# Editing a minibinder against an HTH merR-type domain-containing protein

The target is a bacterial HTH merR-type domain-containing protein.

Target sequence: MQRSQAAQENIEGVYIISVAARILEMHPQTLRKYERVGLVRPSRTVGMLRLYSEEDVARLRLIKHLVGDLGLNLAGVQLALGLFNRLVQMKARVRTLKGDELKHSLSGSIDDMLELLHARLR

Starting binder: DLEEEAEEVVLEAAEKLFEDNPEKRKKAEKKIKAAFKDFKAGTKRFRKKKKKAGNPFGDIIKGYFFLLIKLLIELLKLAKEQ

Predicted structure:
């Protein structure tokens, strides 16, 4: 029969926008909005098709939670994501650094987070 | 989960900063766990109450990060004494 191999539309860890939207239970227009304002940056194929990674989906799930369950506006979401990204970076650095390098990295992370929290205070 | 990630970072930092001083490490870990437990209890009660004023969750997120910052500063001060 002619249907011996179906094209795989979804590659593990990479999703087109319609599948990502369905997984996240979000409208595709909302995903486009978040990309436009810089909250998510999916990869593009040569043909300009958006490909969302597992990391992109996890980030979008967090954004959905921040907006839907916690009522944050866009500025609040951007702040929260900036702080969460710094937290993830600190976790990785704590696991790989030791001694004075770790102390320096933690001091820098503290300064970065304080700057994010006080951005409007100069 | 923000609470778990933030607590884990501080606990792992304490482990690395005091790996040659088990007494300081244990004391720091106990303090860290108590601080996050107390903060979590306060936020849990607040989440379950009827909405009282404004948008309180921005304050909860900021609170966790200020707690994280405070504890990291304390760890760095103790580590400088070594």
């Amino acid at each position: 029969m002619q249907r011996s191999q179906a094209a795989q539309e979804n590659i593990e860890g990479v999703y087109i926008i319609s599948v990502a939207a369905r997984i996240l239970e979000m409208h595709p227009q909302t995903l486009r909005k978040y990309e436009r304002v810089g909250l998510v940056r999916p990869s593009r194929t040569v043909g300009m098709l958006r490909l969302y990674s597992e990391e992109d989906v996890a980030r979008l799930r967090l954004i959905k939670h921040l907006v839907g369950d916690l009522g944050l506006n866009l500025a609040g979401v951007q702040l929260a994501l900036g702080l969460f990204n710094r937290l993830v970076q600190m976790k990785a650095r704590v696991r790989t650094l030791k001694g004075d390098e770790l102390k320096h990295s933690l001091s820098g992370s503290i300064d970065d987070m304080l700057e994010l929290l006080h951005a409007r205070l100069r | 989960d923000l609470e778990e990630e933030a607590e884990e970072v501080v606990l792992e930092a304490a482990e690395k900063l005091f790996e040659d001083n088990p007494e300081k490490r244990k004391k720091a870990e106990k303090k860290i766990k108590a601080a996050f437990k107390d903060f979590k209890a306060g936020t849990k009660r607040f989440r379950k109450k009827k909405k009282k004023a404004g948008n309180p969750f921005g304050d909860i997120i900021k609170g966790y990060f200020f707690l994280l910052i405070k504890l990291l500063i304390e760890l760095l001060k103790l580590a400088k004494e070594q």

All structures and binding outcomes here are computed predictions rather than measurements.

## Glutamate 12 to aspartate and leucine 17 to tyrosine

Problem: Should I expect Asp12 and Tyr17, both in the binder's first helix, to boost binding?

Solution: No, expect a steep decline from the starting design, which remains the current lead. Glu12 forms a salt bridge with target Arg95, and Leu17 rests against target Leu102 and Lys103. The variant has no reliable placement. Aspartate may fall short, or tyrosine may crowd its neighbours.

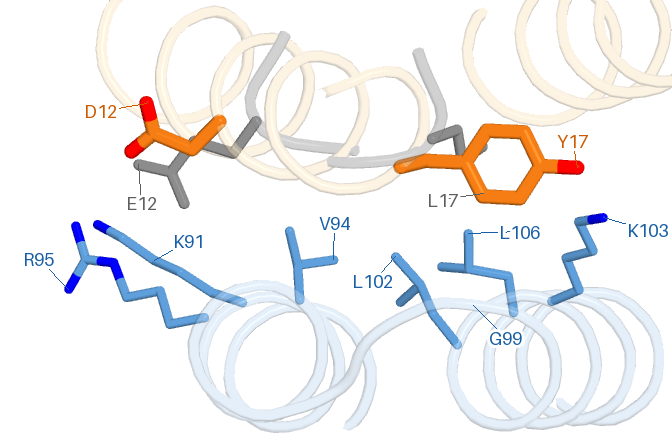
Glutamate 12 to aspartate and leucine 17 to tyrosine near target Arg95, Leu102 and Lys103, overlaid on the earlier pose, with old side chains gray, new ones orange and target residues blue. In every panel, a dashed line is a polar contact in that particular model; the text goes by what most predictions agree on, which may be fewer bonds.

## Alanine 13 to leucine and leucine 72 to isoleucine

Problem: Do Leu13, in the binder's first helix, and Ile72, in its third, favour or disfavour binding?

Solution: They strongly disfavour predicted binding. In the current lead, Ala13 meets target Val94 and Leu72 meets target Ile110. Extra bulk at 13 or altered branching at 72 could spoil the fit, but the variant's structure is too uncertain to say which.

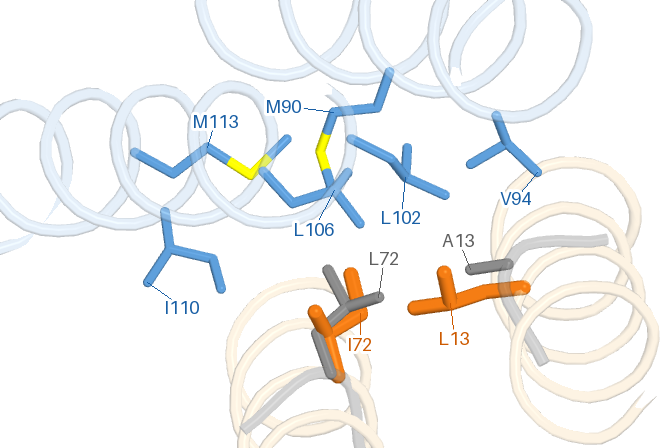
Alanine 13 to leucine and leucine 72 to isoleucine near target Val94 and Ile110.

## Alanine 13 to valine and asparagine 55 to glutamate

Problem: Does the binder bind better with Val13 and, in a loop, Glu55?

Solution: No, it is predicted to bind worse. Val13 keeps target Val94 and adds Leu106. Where Asn55 grazed target Gly71, Glu55 hydrogen-bonds to target Asn73. However, binder Lys16 loses its bond to the target's Arg95 backbone, and binder Leu76 leaves target Ser107, so the local gains may come at the expense of the wider fit.

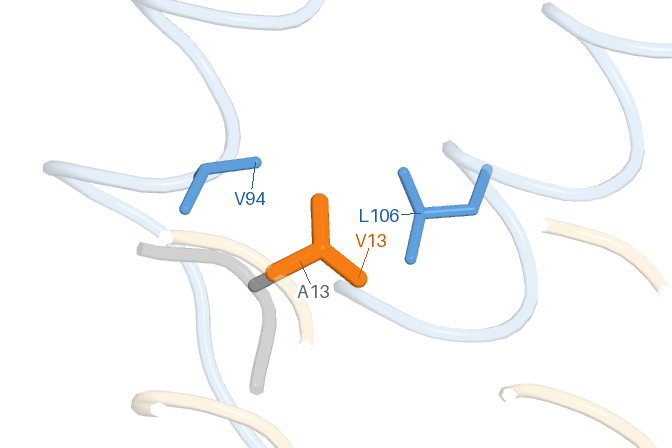
Alanine 13 to valine beside target Val94 and Leu106.

## Lysine 16 to glutamine and phenylalanine 57 to glutamate

Problem: Do Gln16, in the binder's first helix, and Glu57, in its third, strengthen or weaken the complex?

Solution: They strengthen the modelled complex, and this variant becomes the current lead. Gln16 gives up lysine's hydrogen bonds to the backbone of target Val94, Arg95 and Leu97, lying instead against Val94 and still touching Leu102. Glu57 retains phenylalanine's contact with target Leu70.

Binder Leu76 loses target Ser107, but binder Glu19 gains a salt bridge to target Lys98, and binder Asn55 bonds to the target's Leu70 backbone. These new links may explain the gain.

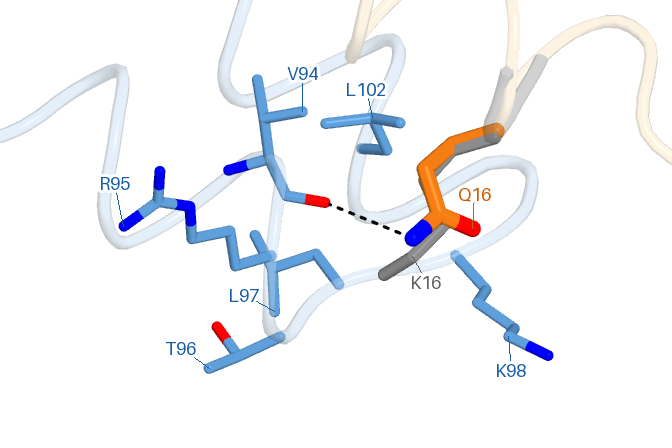
Lysine 16 to glutamine beside target Val94, Arg95, Leu97 and Leu102.

## Leucine 72 to phenylalanine and leucine 76 to glutamate

Problem: Is there any binding benefit from Phe72 and Glu76 in the binder's third helix?

Solution: None; they are a large predicted liability. Binder Leu72 sits against target Met90 and Ile110, and binder Leu76 against target Lys103 and Leu106. No dependable pose emerges for the variant. A rigid ring may not fit, or a charge may be costly beside Leu106.

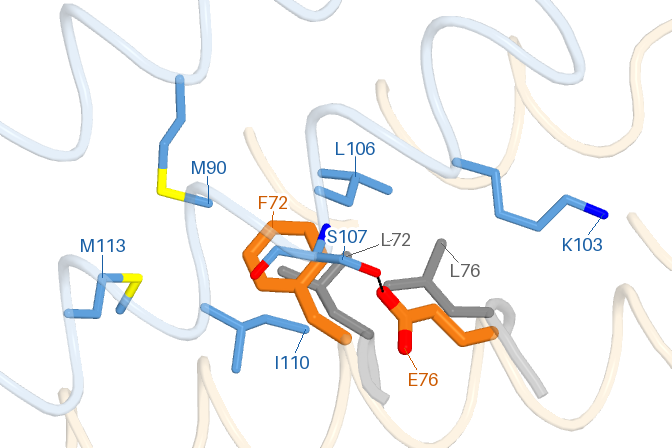
Leucine 72 to phenylalanine and leucine 76 to glutamate near target Met90, Lys103, Leu106 and Ile110.

## Leucine 2 to serine and phenylalanine 66 to tyrosine

Problem: Do Ser2, near the binder's N-terminus, and Tyr66, in its third helix, bring stronger binding than the current lead's?

Solution: No, predicted binding weakens sharply, with no trustworthy pose. Leu2 normally touches target Phe84, and Phe66 touches target Leu117. Serine removes nonpolar surface while tyrosine adds a hydroxyl, and either could be responsible.

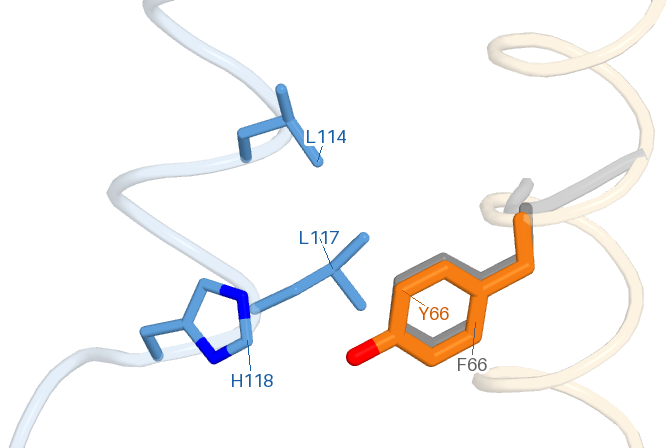
Phenylalanine 66 to tyrosine near target Leu114, Leu117 and His118, overlaid on the earlier pose.

## Leucine 2 to serine and isoleucine 69 to valine

Problem: Should I expect Ser2 with Val69, in the binder's third helix, to boost binding?

Solution: No, expect a large decline and an uncertain placement. Ile69 lies against target Met113 and Leu114, where the shorter valine could leave a gap. Ser2 has now appeared in two poor variants, casting suspicion on it without clearing its partners.

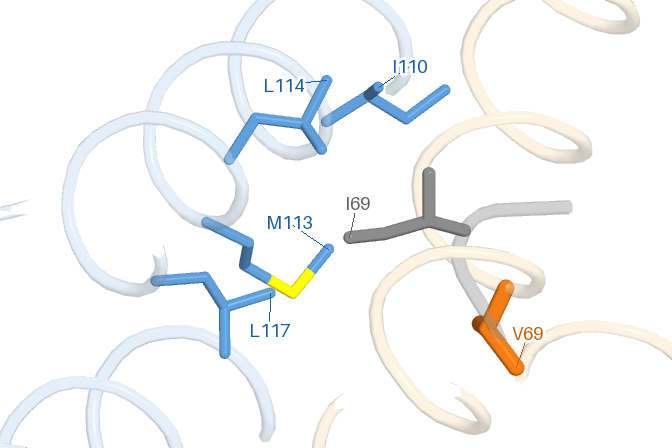
Isoleucine 69 to valine near target Met113 and Leu114, overlaid on the earlier pose.

## Glutamate 12 to methionine and phenylalanine 66 to alanine

Problem: Do binder Met12 and Ala66 favour or disfavour binding?

Solution: They do neither in the prediction, so the current lead stays. Met12 trades the salt bridge with target Arg95 for packing along Lys91, Val94 and Arg95, and binder Glu8 also loses its Arg95 bridge. Ala66 leaves target Leu117 and finds no steady partner. Either these losses matter little or methionine's packing offsets them.

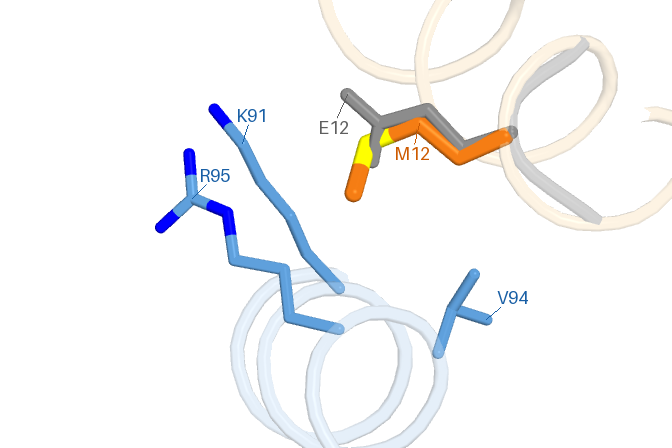
Glutamate 12 to methionine beside target Lys91, Val94 and Arg95.

## Glutamate 57 to glutamine and alanine 79 to leucine

Problem: Does the binder bind better with Gln57 and Leu79, at opposite ends of its third helix?

Solution: No, far worse binding is predicted, and the pose becomes unreliable. Glu57 contacts target Leu70, while Ala79 only brushes target Lys103. One edit removes a charge and the other adds bulk, but these contacts do not explain so large a drop.

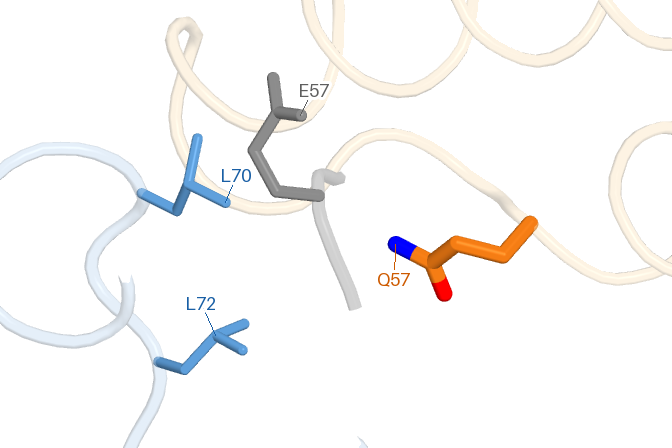
Glutamate 57 to glutamine near target Leu70 and Leu72, overlaid on the earlier pose.

## Valine 9 to leucine and leucine 72 to serine

Problem: Do Leu9, in the binder's first helix, and Ser72, in its third, strengthen or weaken the complex?

Solution: They greatly weaken the predicted complex, leaving no credible arrangement. Val9 nestles among target Leu87, Met90 and Lys91, and binder Leu72 shares Met90 and reaches Ile110. Leucine may overfill one site while serine empties the other. Each replacement of binder Leu72 has fared badly, though always alongside another edit.

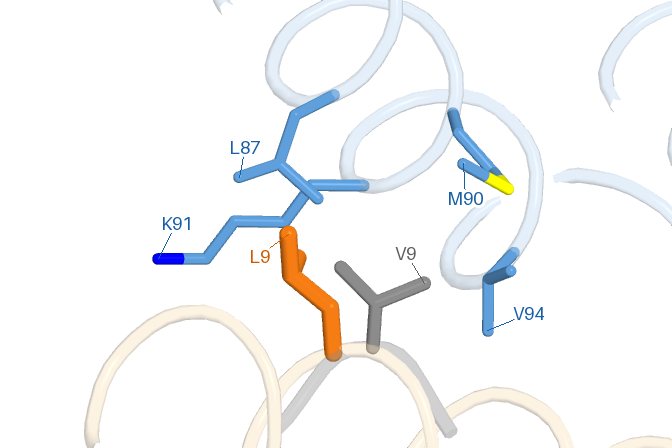
Valine 9 to leucine near target Leu87, Met90 and Lys91, overlaid on the earlier pose.

## Leucine 2 to isoleucine and alanine 79 to asparagine

Problem: Is there any binding benefit from binder Ile2 and Asn79?

Solution: None; the predicted penalty is large. Ile2 keeps target Phe84, Asn79 turns a faint touch on target Lys103 into a hydrogen bond, and binder Glu5 and Ala13 gain target Leu87 and Val94. Yet binder Gln16, Leu17 and Phe65 lose target Leu102, Lys103 and Phe84, respectively. That lost packing may outweigh the additions.

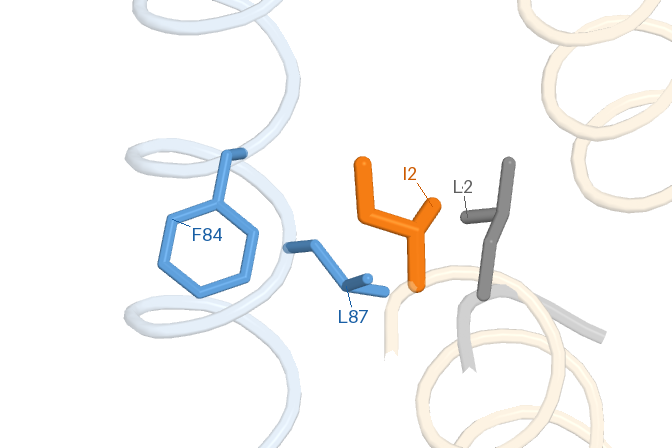
Leucine 2 to isoleucine beside target Phe84 and Leu87.

## Alanine 6 to valine and phenylalanine 66 to lysine

Problem: Do Val6, in the binder's first helix, and Lys66 bring stronger binding than the current lead's?

Solution: Yes, stronger binding is predicted, making this the current lead. Val6 presses against target Leu87, which alanine hardly reached. Lys66 touches target Leu121 in place of phenylalanine's Leu117. Binder Ile61 and Leu68 also gain target Phe84 and Met90, suggesting a snugger hydrophobic core, though neither edit can take sole credit.

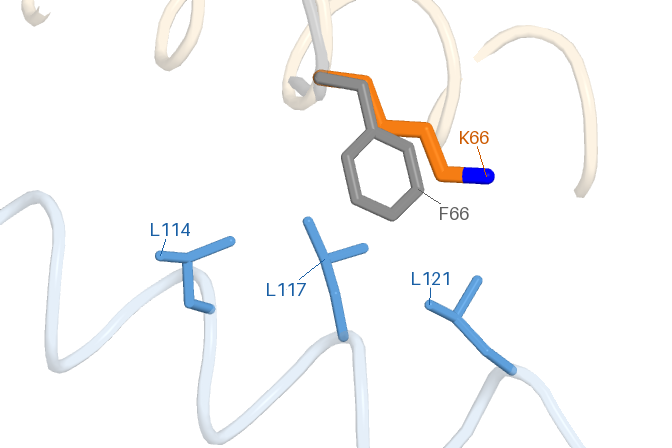
Phenylalanine 66 to lysine near target Leu114, Leu117 and Leu121.

## Glutamine 16 to lysine and lysine 62 to alanine

Problem: Should I expect Lys16 and Ala62, in the binder's first and third helices, to boost binding?

Solution: No, expect little change, and the current lead stays. Lys16 restores the backbone bonds to target Val94, Arg95 and Leu97, but binder Glu19 loses its bridge to target Lys98. Ala62 gives up lysine's contact with target Leu79 and scarcely reaches Leu117. The gains and losses may cancel.

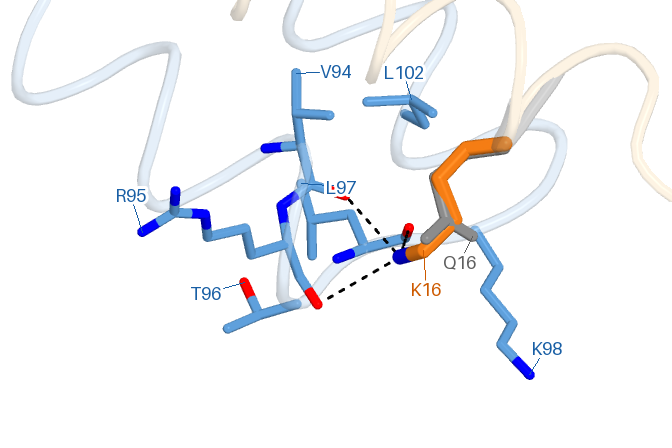
Glutamine 16 to lysine near target Val94, Arg95, Leu97 and Lys98.

## Leucine 2 to methionine and isoleucine 61 to lysine

Problem: Do Met2 and, in the binder's third helix, Lys61 favour or disfavour binding?

Solution: They heavily disfavour computed binding, and no convincing pose remains. Both original residues touch target Phe84. Methionine is still nonpolar, so lysine's charge in this oily patch is the likelier cause, although it is not tested alone.

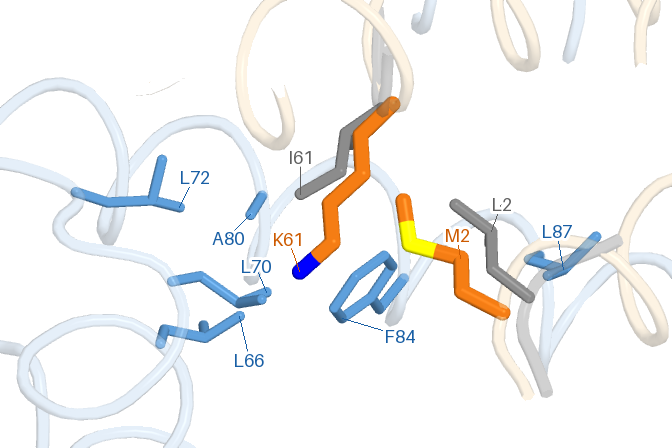
Leucine 2 to methionine and isoleucine 61 to lysine around target Phe84, overlaid on the earlier pose.

## Leucine 2 to isoleucine and glutamine 16 to lysine

Problem: Does the binder bind better with Ile2 and Lys16 in its first helix?

Solution: No, the prediction is about the same, so neither is kept. Ile2 leaves target Phe84 and skims target Leu66. Lys16 regains its backbone bonds, perhaps compensating as binder Val6, Ile61 and Leu68 lose target Leu87, Phe84 and Met90. Isoleucine's tolerance here hints that Asn79 drove the earlier drop, though the lead has since changed.

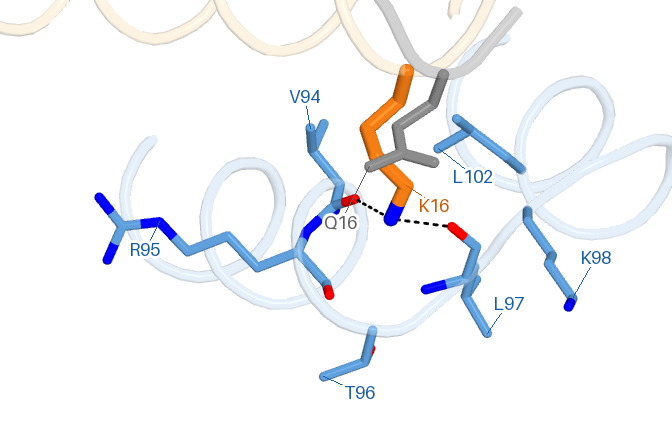
Glutamine 16 to lysine beside target Val94, Arg95 and Leu97.

## Leucine 2 to phenylalanine and alanine 13 to glycine

Problem: Do binder Phe2 and Gly13 strengthen or weaken the complex?

Solution: They weaken the modelled complex severely, and its arrangement is uncertain. Phenylalanine may crowd target Phe84, where Leu2 fits. Ala13 only lightly touches target Val94 and Leu106, but glycine's flexibility could destabilize the binder's first helix.

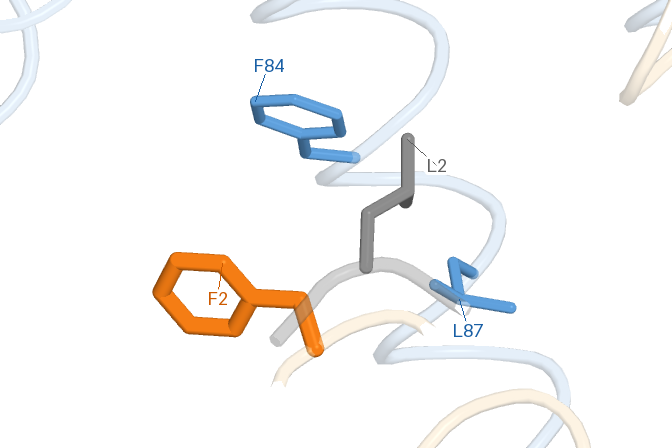
Leucine 2 to phenylalanine near target Phe84 and Leu87, overlaid on the earlier pose.

## Glycine 58 to leucine and isoleucine 73 to lysine

Problem: Is there any binding benefit from Leu58 and Lys73 in the binder's third helix?

Solution: Yes, there is a predicted benefit, and this variant becomes the current lead. Gly58 hardly met target Leu72, whereas Leu58 fits against target Leu72 and Gly76, plausibly filling a space and steadying the helix. Lys73 keeps isoleucine's contact with target Ile110, probably through its hydrocarbon stem. Their separate contributions are unknown.

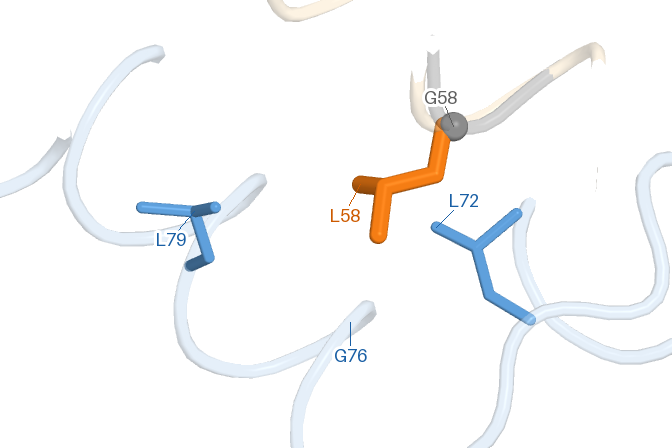
Glycine 58 to leucine beside target Leu72, Gly76 and Leu79.

## The final design

The best design carries Val6, Gln16, Glu57, Leu58, Lys66 and Lys73. It is predicted to bind far better than the start, with a confidently modelled interface.

Final binder: DLEEEVEEVVLEAAEQLFEDNPEKRKKAEKKIKAAFKDFKAGTKRFRKKKKKAGNPELDIIKGYFKLLIKLLKELLKLAKEQ

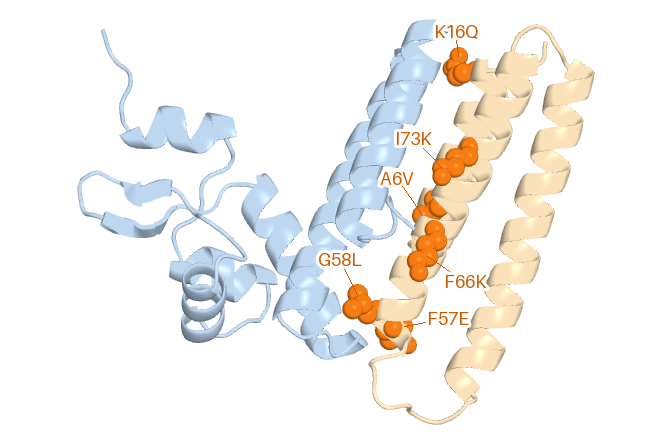
The final complex, with the target pale blue, the binder pale orange and side chains that differ from the start as orange spheres.

## What this target wants

The predictions favour closely fitted hydrophobic side chains. Binder Leu2, Val6, Val9, Ile61 and Phe65 cover the target patch around Phe84 and Leu87. Binder Leu68, Ile69 and Leu72 meet target Met90, Ile110, Met113 and Leu114. Binder Leu17 and Leu76 hold the region from target Leu102 to Leu106, and Leu58 extends the interface to target Leu72 and Gly76.

Around this core, binder glutamates 5, 8, 12 and 19 pair with target Lys91, Arg95 and Lys98, while binder Asn55 bonds to the backbone of target Leu70 and Gly71. Binder positions 16, 57, 66 and 73 accept long polar or charged side chains.

Because the edits come in pairs, the cautions are inferences. The predictions favour keeping alanine at binder positions 13 and 79 and leucine at 72, and avoiding serine at 2 or a charge at 61 or 76. They also argue against gaining a hydrogen bond at the cost of established packing.